Client: My target is a bacterial protein containing a type IV restriction endonuclease Mrr domain.

Its sequence: MRHPNQFKVNDAWIAFRLNDAPIITEQNGDFDCIALMDAASCYILGMEMYSSRATGPSAQESRRLLLQGQGREGKLPQRLFVAEGYVAGAMYQEAARLNIEVITVSEDELLVFIGDARDGFKERFGRTQ

My starting minibinder, 63 residues long: SYEEMLERVEEELRYLFRRLKRASSARSIHALLSNIVTVWNLLWDHYFYGDSSGFEEYMRKRR

Predicted structure:
Amino acid sequence: MRHPNQFKVNDAWIAFRLNDAPIITEQNGDFDCIALMDAASCYILGMEMYSSRATGPSAQESRRLLLQGQGREGKLPQRLFVAEGYVAGAMYQEAARLNIEVITVSEDELLVFIGDARDGFKERFGRTQ
Amino acid sequence: SYEEMLERVEEELRYLFRRLKRASSARSIHALLSNIVTVWNLLWDHYFYGDSSGFEEYMRKRR
């Protein structure tokens, strides 16, 4: 079992899709948002948007996301957790280039970390009524 | 008050997301996402610790 209390800050990050439904824009098509979280603090370290039609973020988008985390925490983590079935695109390759071990886990194991962020996004982004 | 500040932080997040939906350039999108991350974490600070000093500084810098 994994829990934030089992991690030190900057030991491990989590990459996950923040939105349930695509983010609809007026000019740039529909997007998904990938977010990066520190597993210990549960603070968001970065966000990137990529086309909902893509199979995940591009190399450039993935690199920008990892650099956002590096900028906020001053160094890169040892490990990056990703949910099974989440298509993280070029994130795997870009993390490997930076000597970050990518570990795939069940989505249920990640919910203790990311659940509040995803619920909070849905509440705030979906509050149009 | 705590609830008033929470509402202000939430309003800023909604404002930033509205602008994100209307953004037309990569530079604007990246700047908005950076601000969203910042305000998101300030919401977290307010929610768990009652600390709004960072949010007040963010808003002063934004106008």

What is the site like?

Consultant: It spans a strand around target M47, loops around E26 and Y43, and helices carrying R72 and R124. The binder's first two helices lie against it. Every structure and outcome here reflects a computed view of the interface, not a laboratory measurement.

Client: Does the candidate with K21V and L33F improve binding?

Consultant: No, predicted binding is about the same, so the start remains the incumbent, our best design so far. Binder V21 keeps the lysine's contacts. On helix 2, phenylalanine at 33 still lies against target M47 and M49, but trades E48 for C33.

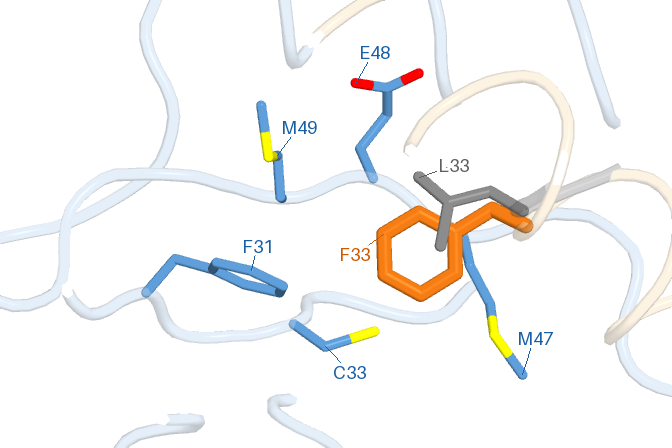
L33F beside target M47, E48 and M49, with the old side chain gray, the new one orange and target residues blue. Here and below, any dashes link polar atoms that lie close in one sampled model; the text counts only contacts that most of the models share.

Client: Consider K21V alone. Does it raise, lower or preserve binding?

Consultant: It raises predicted binding and becomes the incumbent. This helix 1 position keeps its backbone hydrogen bond with target E26 and its packing against F125, while binder R22 now meets E26. A compact nonpolar side chain may suit that aromatic neighbor. By comparison, L33F appears to cancel the benefit.

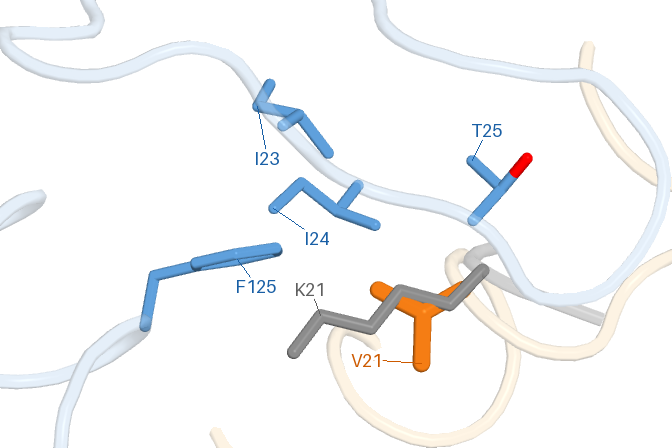
K21V near target I23, I24, T25 and F125.

Client: I'm worried D45E might wreck binding. Should I be?

Consultant: No, it is predicted to leave binding alone. On helix 2, the longer glutamate rests against target Y43 instead of hydrogen bonding to it, apparently an even exchange. The incumbent keeps D45.

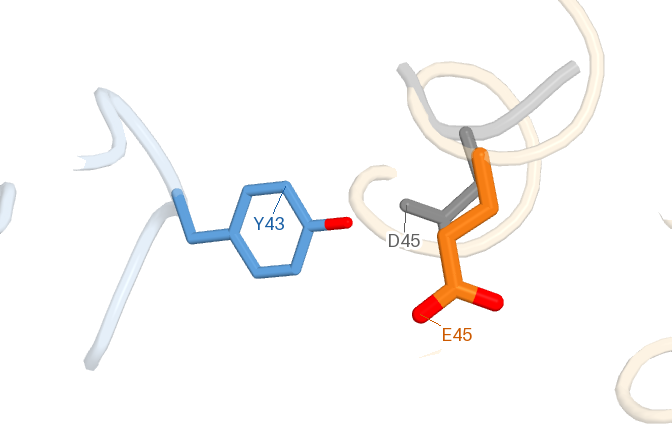
D45E beside target Y43.

Client: Does the candidate with S24N and L43Y bind more tightly than the incumbent?

Consultant: No, modelled binding is weaker. Binder loop residue 24 only grazes target Q27 and N28 either way. Tyrosine at 43, on helix 2, keeps leucine's contact with target R124 and adds a hydrogen bond, so the contacts don't explain the decline.

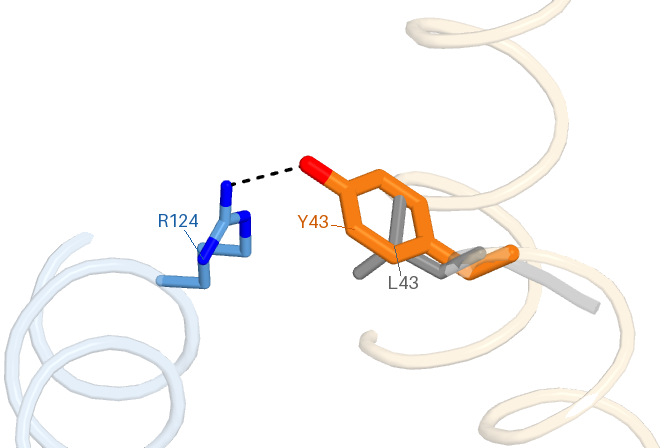
L43Y beside target R124.

Client: Is L33I an improvement?

Consultant: No, a predicted regression. Leucine reaches target M47, E48 and M49, whereas isoleucine reaches only M47. Both are hydrophobic, but isoleucine branches nearer the backbone, a shape that probably covers this strand less well.

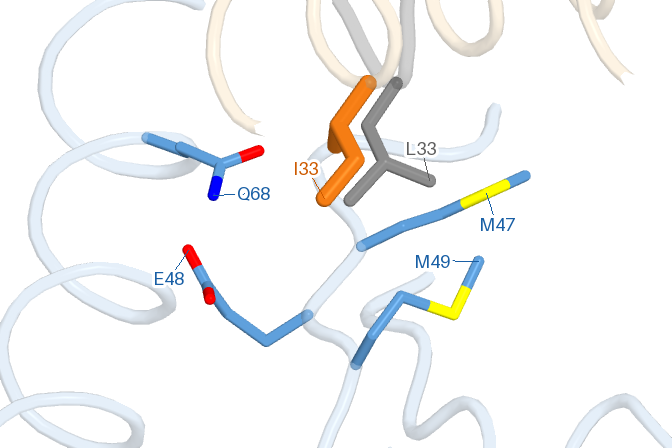
L33I near target M47, E48 and M49.

Client: Consider V37A with L43P. What happens to binding?

Consultant: It is predicted to fall. Binder V37 nestles against target I44, G46, M47 and R72, a patch alanine hardly reaches. Proline at 43 loses contact with target R124 and may distort helix 2. Either substitution could be responsible.

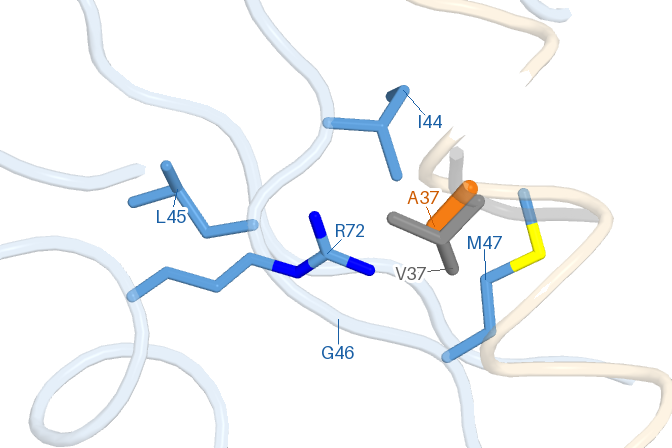
V37A near target I44, G46, M47 and R72.

Client: Should I worry about L20F with N41Q?

Consultant: Yes, binding is predicted to worsen. On helix 1, phenylalanine adds target I23 and F31 to its M49 contact. On helix 2, glutamine keeps the hydrogen bond to target I44's backbone and adds one to R72. However, binder V21, L33 and V37 lose their packing against target F125, M47 and I44, respectively. The larger side chains may gain contacts at their neighbors' expense.

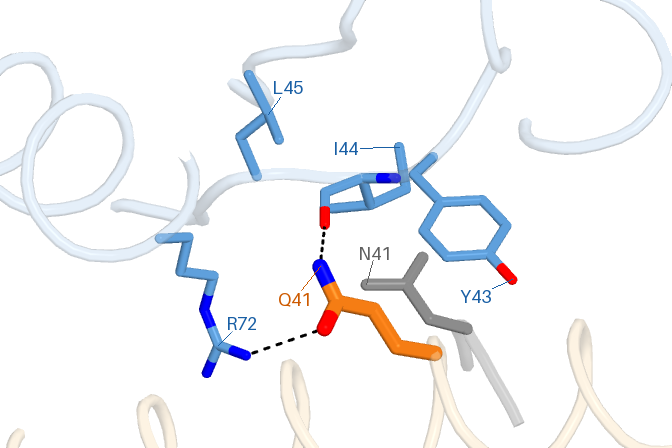
N41Q near target Y43, I44 and R72.

Client: Does the R22K candidate bind more tightly than the incumbent?

Consultant: No, computed binding is essentially unchanged, and R22 stays. Both side chains, at the end of helix 1, lie against target E26 and offer a positive charge to that acidic residue.

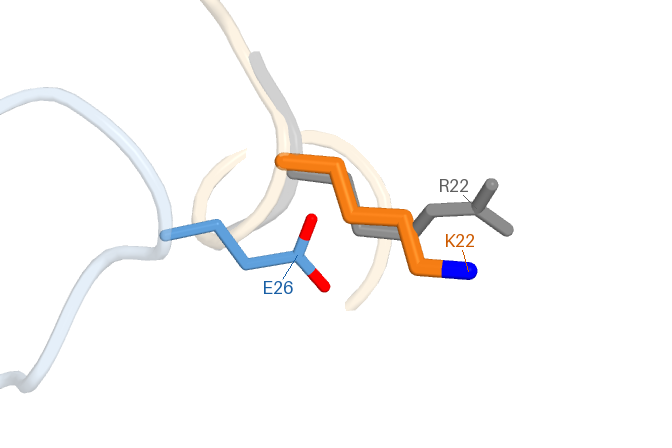
R22K beside target E26.

Client: Does E10I represent an improvement?

Consultant: No, it is modelled as a regression. Binder E10, on helix 1, forms a salt bridge with target R124. Isoleucine scarcely meets that arginine and offers neither charge nor a side-chain hydrogen bond, which probably accounts for the loss.

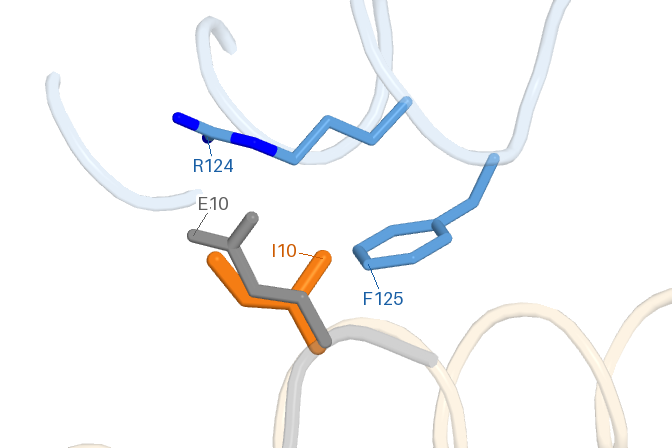
E10I near target R124 and F125.

Client: Consider L13F with N41L. Do they raise, lower or preserve binding?

Consultant: They lower predicted binding sharply. No reliable bound arrangement emerges, so the new contacts are unknown. In the incumbent, L13 on helix 1 only brushes target R124, while N41 hydrogen bonds to target I44's backbone. Leucine's side chain cannot make that bond, though the added bulk at 13 might also matter.

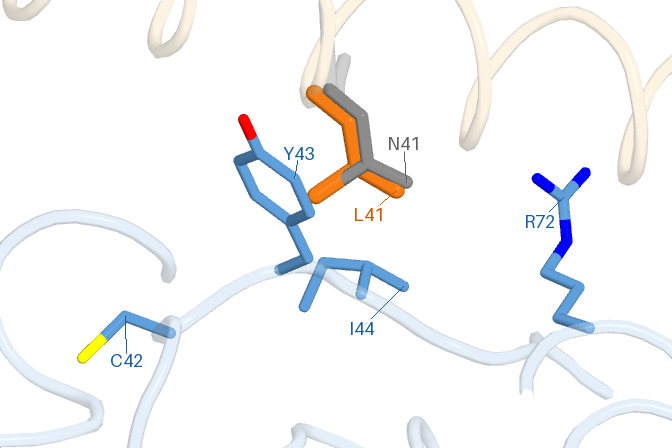
N41L, with the variant laid onto the incumbent's pose, near target Y43, I44 and R72.

Client: I'm worried about E10S with W44L. Should I be?

Consultant: No, the pair is expected to enhance binding, and both join K21V in the incumbent. Serine replaces the salt bridge to target R124 with a hydrogen bond and close packing. Leucine, on helix 2, keeps tryptophan's contact with target Y43 but loses D116. Elsewhere, binder R14 gains contacts with target R124 and R127, while binder W40 loses target F121. Smaller side chains may let the helices settle differently, but neither substitution can take sole credit.

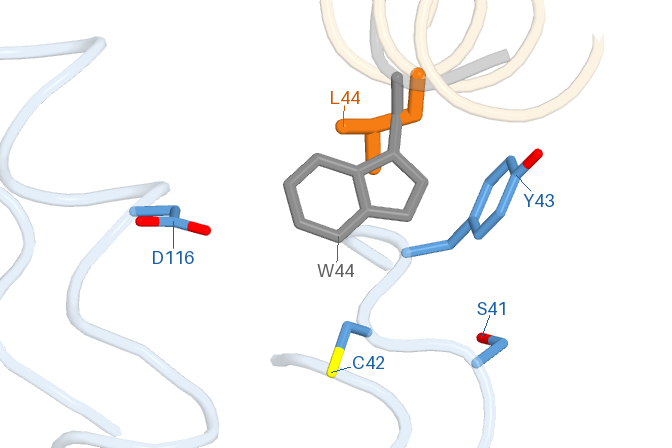
W44L near target Y43 and D116.

Client: Does the candidate with S10N and F17P bind more tightly than this incumbent?

Consultant: No, predicted binding is far weaker, and the binder sits differently. Its F17, on helix 1, lies against target I23, F125 and T128, whereas proline merely skims R124. Residue 10 moves from target R124 to D116. Proline removes an aromatic surface and tends to break helices, making it a plausible but unisolated cause.

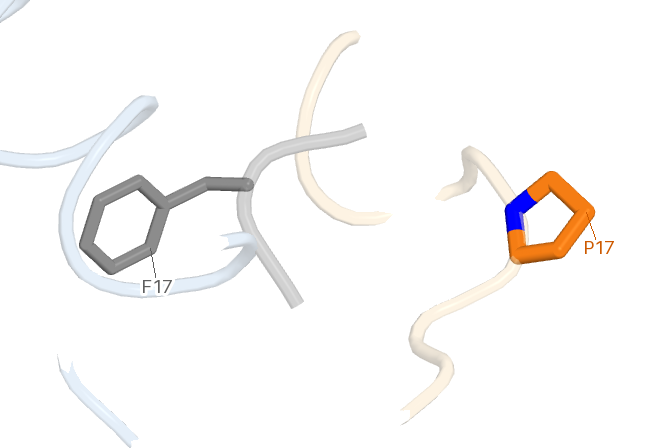
F17P, with the old binder laid onto the new pose and no target residue close enough to draw.

Client: Is R62N an improvement?

Consultant: No, modelled binding is neither better nor worse. This helix 3 position makes no lasting target contact with either side chain, and the incumbent keeps arginine.

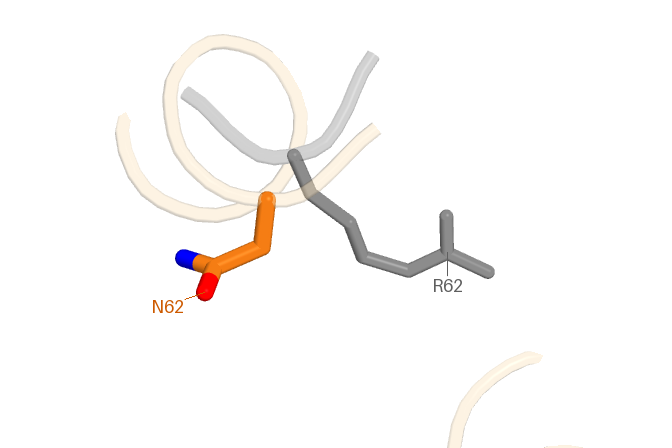
R62N, with no target residue close enough to draw.

Client: Consider S10Y with D45L. Which way does binding go?

Consultant: It is predicted to drop steeply. Tyrosine still touches target R124 and leucine still touches target Y43, but both hydrogen bonds disappear. Binder L13 and R14 also lose their packing against R124. A new salt bridge from binder E7 to that arginine apparently cannot compensate.

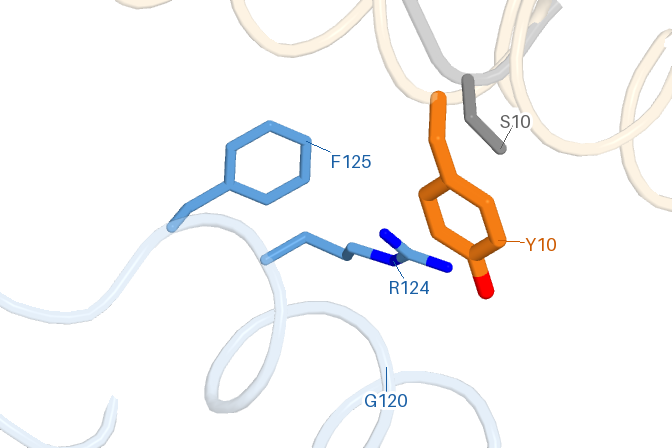
S10Y near target G120, R124 and F125.

Client: Might S10E with R22N wreck binding?

Consultant: Yes, binding is predicted to worsen greatly. Glutamate restores the salt bridge to target R124, but asparagine gives up the packing and salt bridge that the incumbent's R22 makes with target E26. Binder F17 and R18 also lose target T128. Since lysine is tolerated at 22, losing the charge may matter, though this pair cannot establish that.

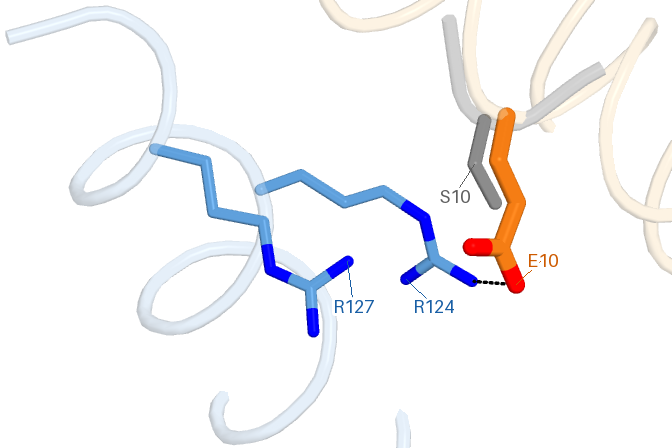
S10E near target R124 and R127.

Client: Does the V21Y candidate bind more tightly than the incumbent?

Consultant: No, computed binding is much weaker. Valine's backbone hydrogen bonds with target E26, while the tyrosine candidate has no dependable placement on the target. A large ring may not fit so close to that loop.

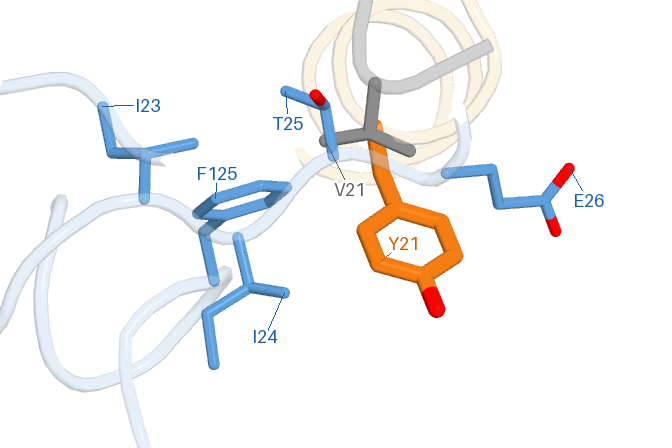
V21Y near target I23, I24, T25, E26 and F125.

Client: Does V9I with F48R represent an improvement?

Consultant: Yes, a predicted improvement, and both enter the incumbent. On helix 2, residue 48 exchanges packing against target Y43 for a hydrogen bond to the backbone of target S41, a role suited to arginine's long, polar side chain. Residue 9, on helix 1, has no consistent target contact either way, but could contribute indirectly.

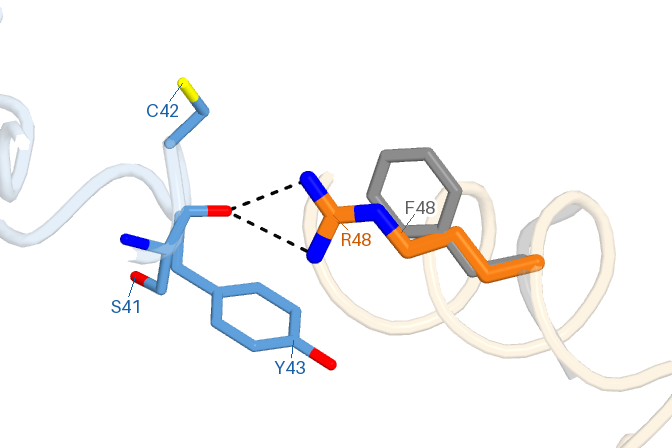
F48R near target S41, C42 and Y43.

Client: Consider V21H with D45A. Do they raise, lower or preserve binding?

Consultant: They lower predicted binding greatly. Histidine keeps the backbone bond with target E26 and adds a hydrogen bond to I24's backbone, but loses F125. Alanine gives up the hydrogen bond and most contact with target Y43. Binder V37 and T38 also lose target R72, so the damage may involve both helices.

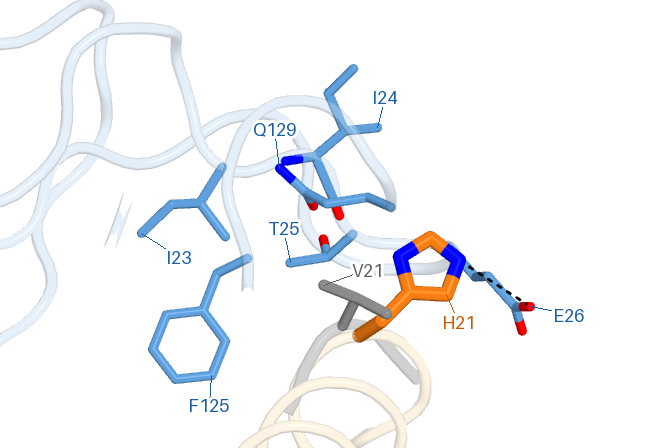
V21H near target I24, E26 and F125.

Client: Which design is best overall?

Consultant: The one carrying V9I, E10S, K21V, W44L and F48R. It is predicted to bind far better than the start, with a confidently modelled interface.

Its sequence: SYEEMLERISEELRYLFRRLVRASSARSIHALLSNIVTVWNLLLDHYRYGDSSGFEEYMRKRR

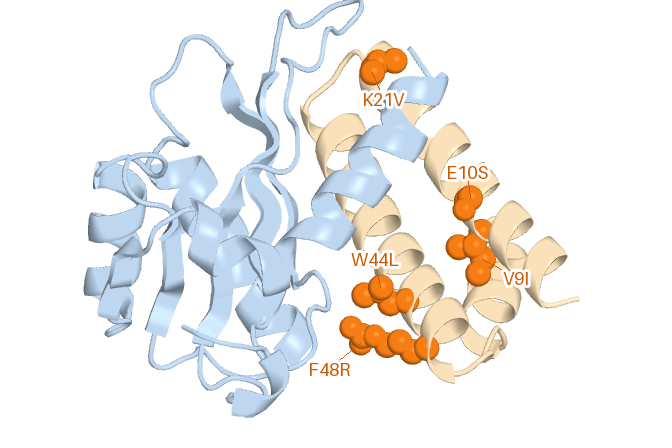
The final complex, with the target pale blue, the binder pale orange and side chains that differ from the start as orange spheres.

Client: What does this target want from a binder?

Consultant: The predictions favor a closely fitted hydrophobic center. Binder L20, L33, I36 and V37 cover the target strand around M47 and M49, while binder F17 and W40 meet the target helix running through G120 and F125. Compact valine suits binder position 21, where the backbone pairs with target E26.

Around that center, they favor polar partners: binder S10 for target R124, a positive residue at 22 for target E26, binder T38 for target R72, and binder N41 and R48 for the target backbone at I44 and S41. Target Y43 takes packing from binder L44 and an acidic side chain at 45. Support for S10, L44 and R48 comes only from paired substitutions.

They disfavor isoleucine at 10 or 33 and tyrosine at 21. Less certainly, the pairs argue against prolines in the contacting helices, shrinking V37, enlarging L20 and N41 together, and removing the polar groups at 41 and 45. An added contact offers little assurance when established ones are lost around it.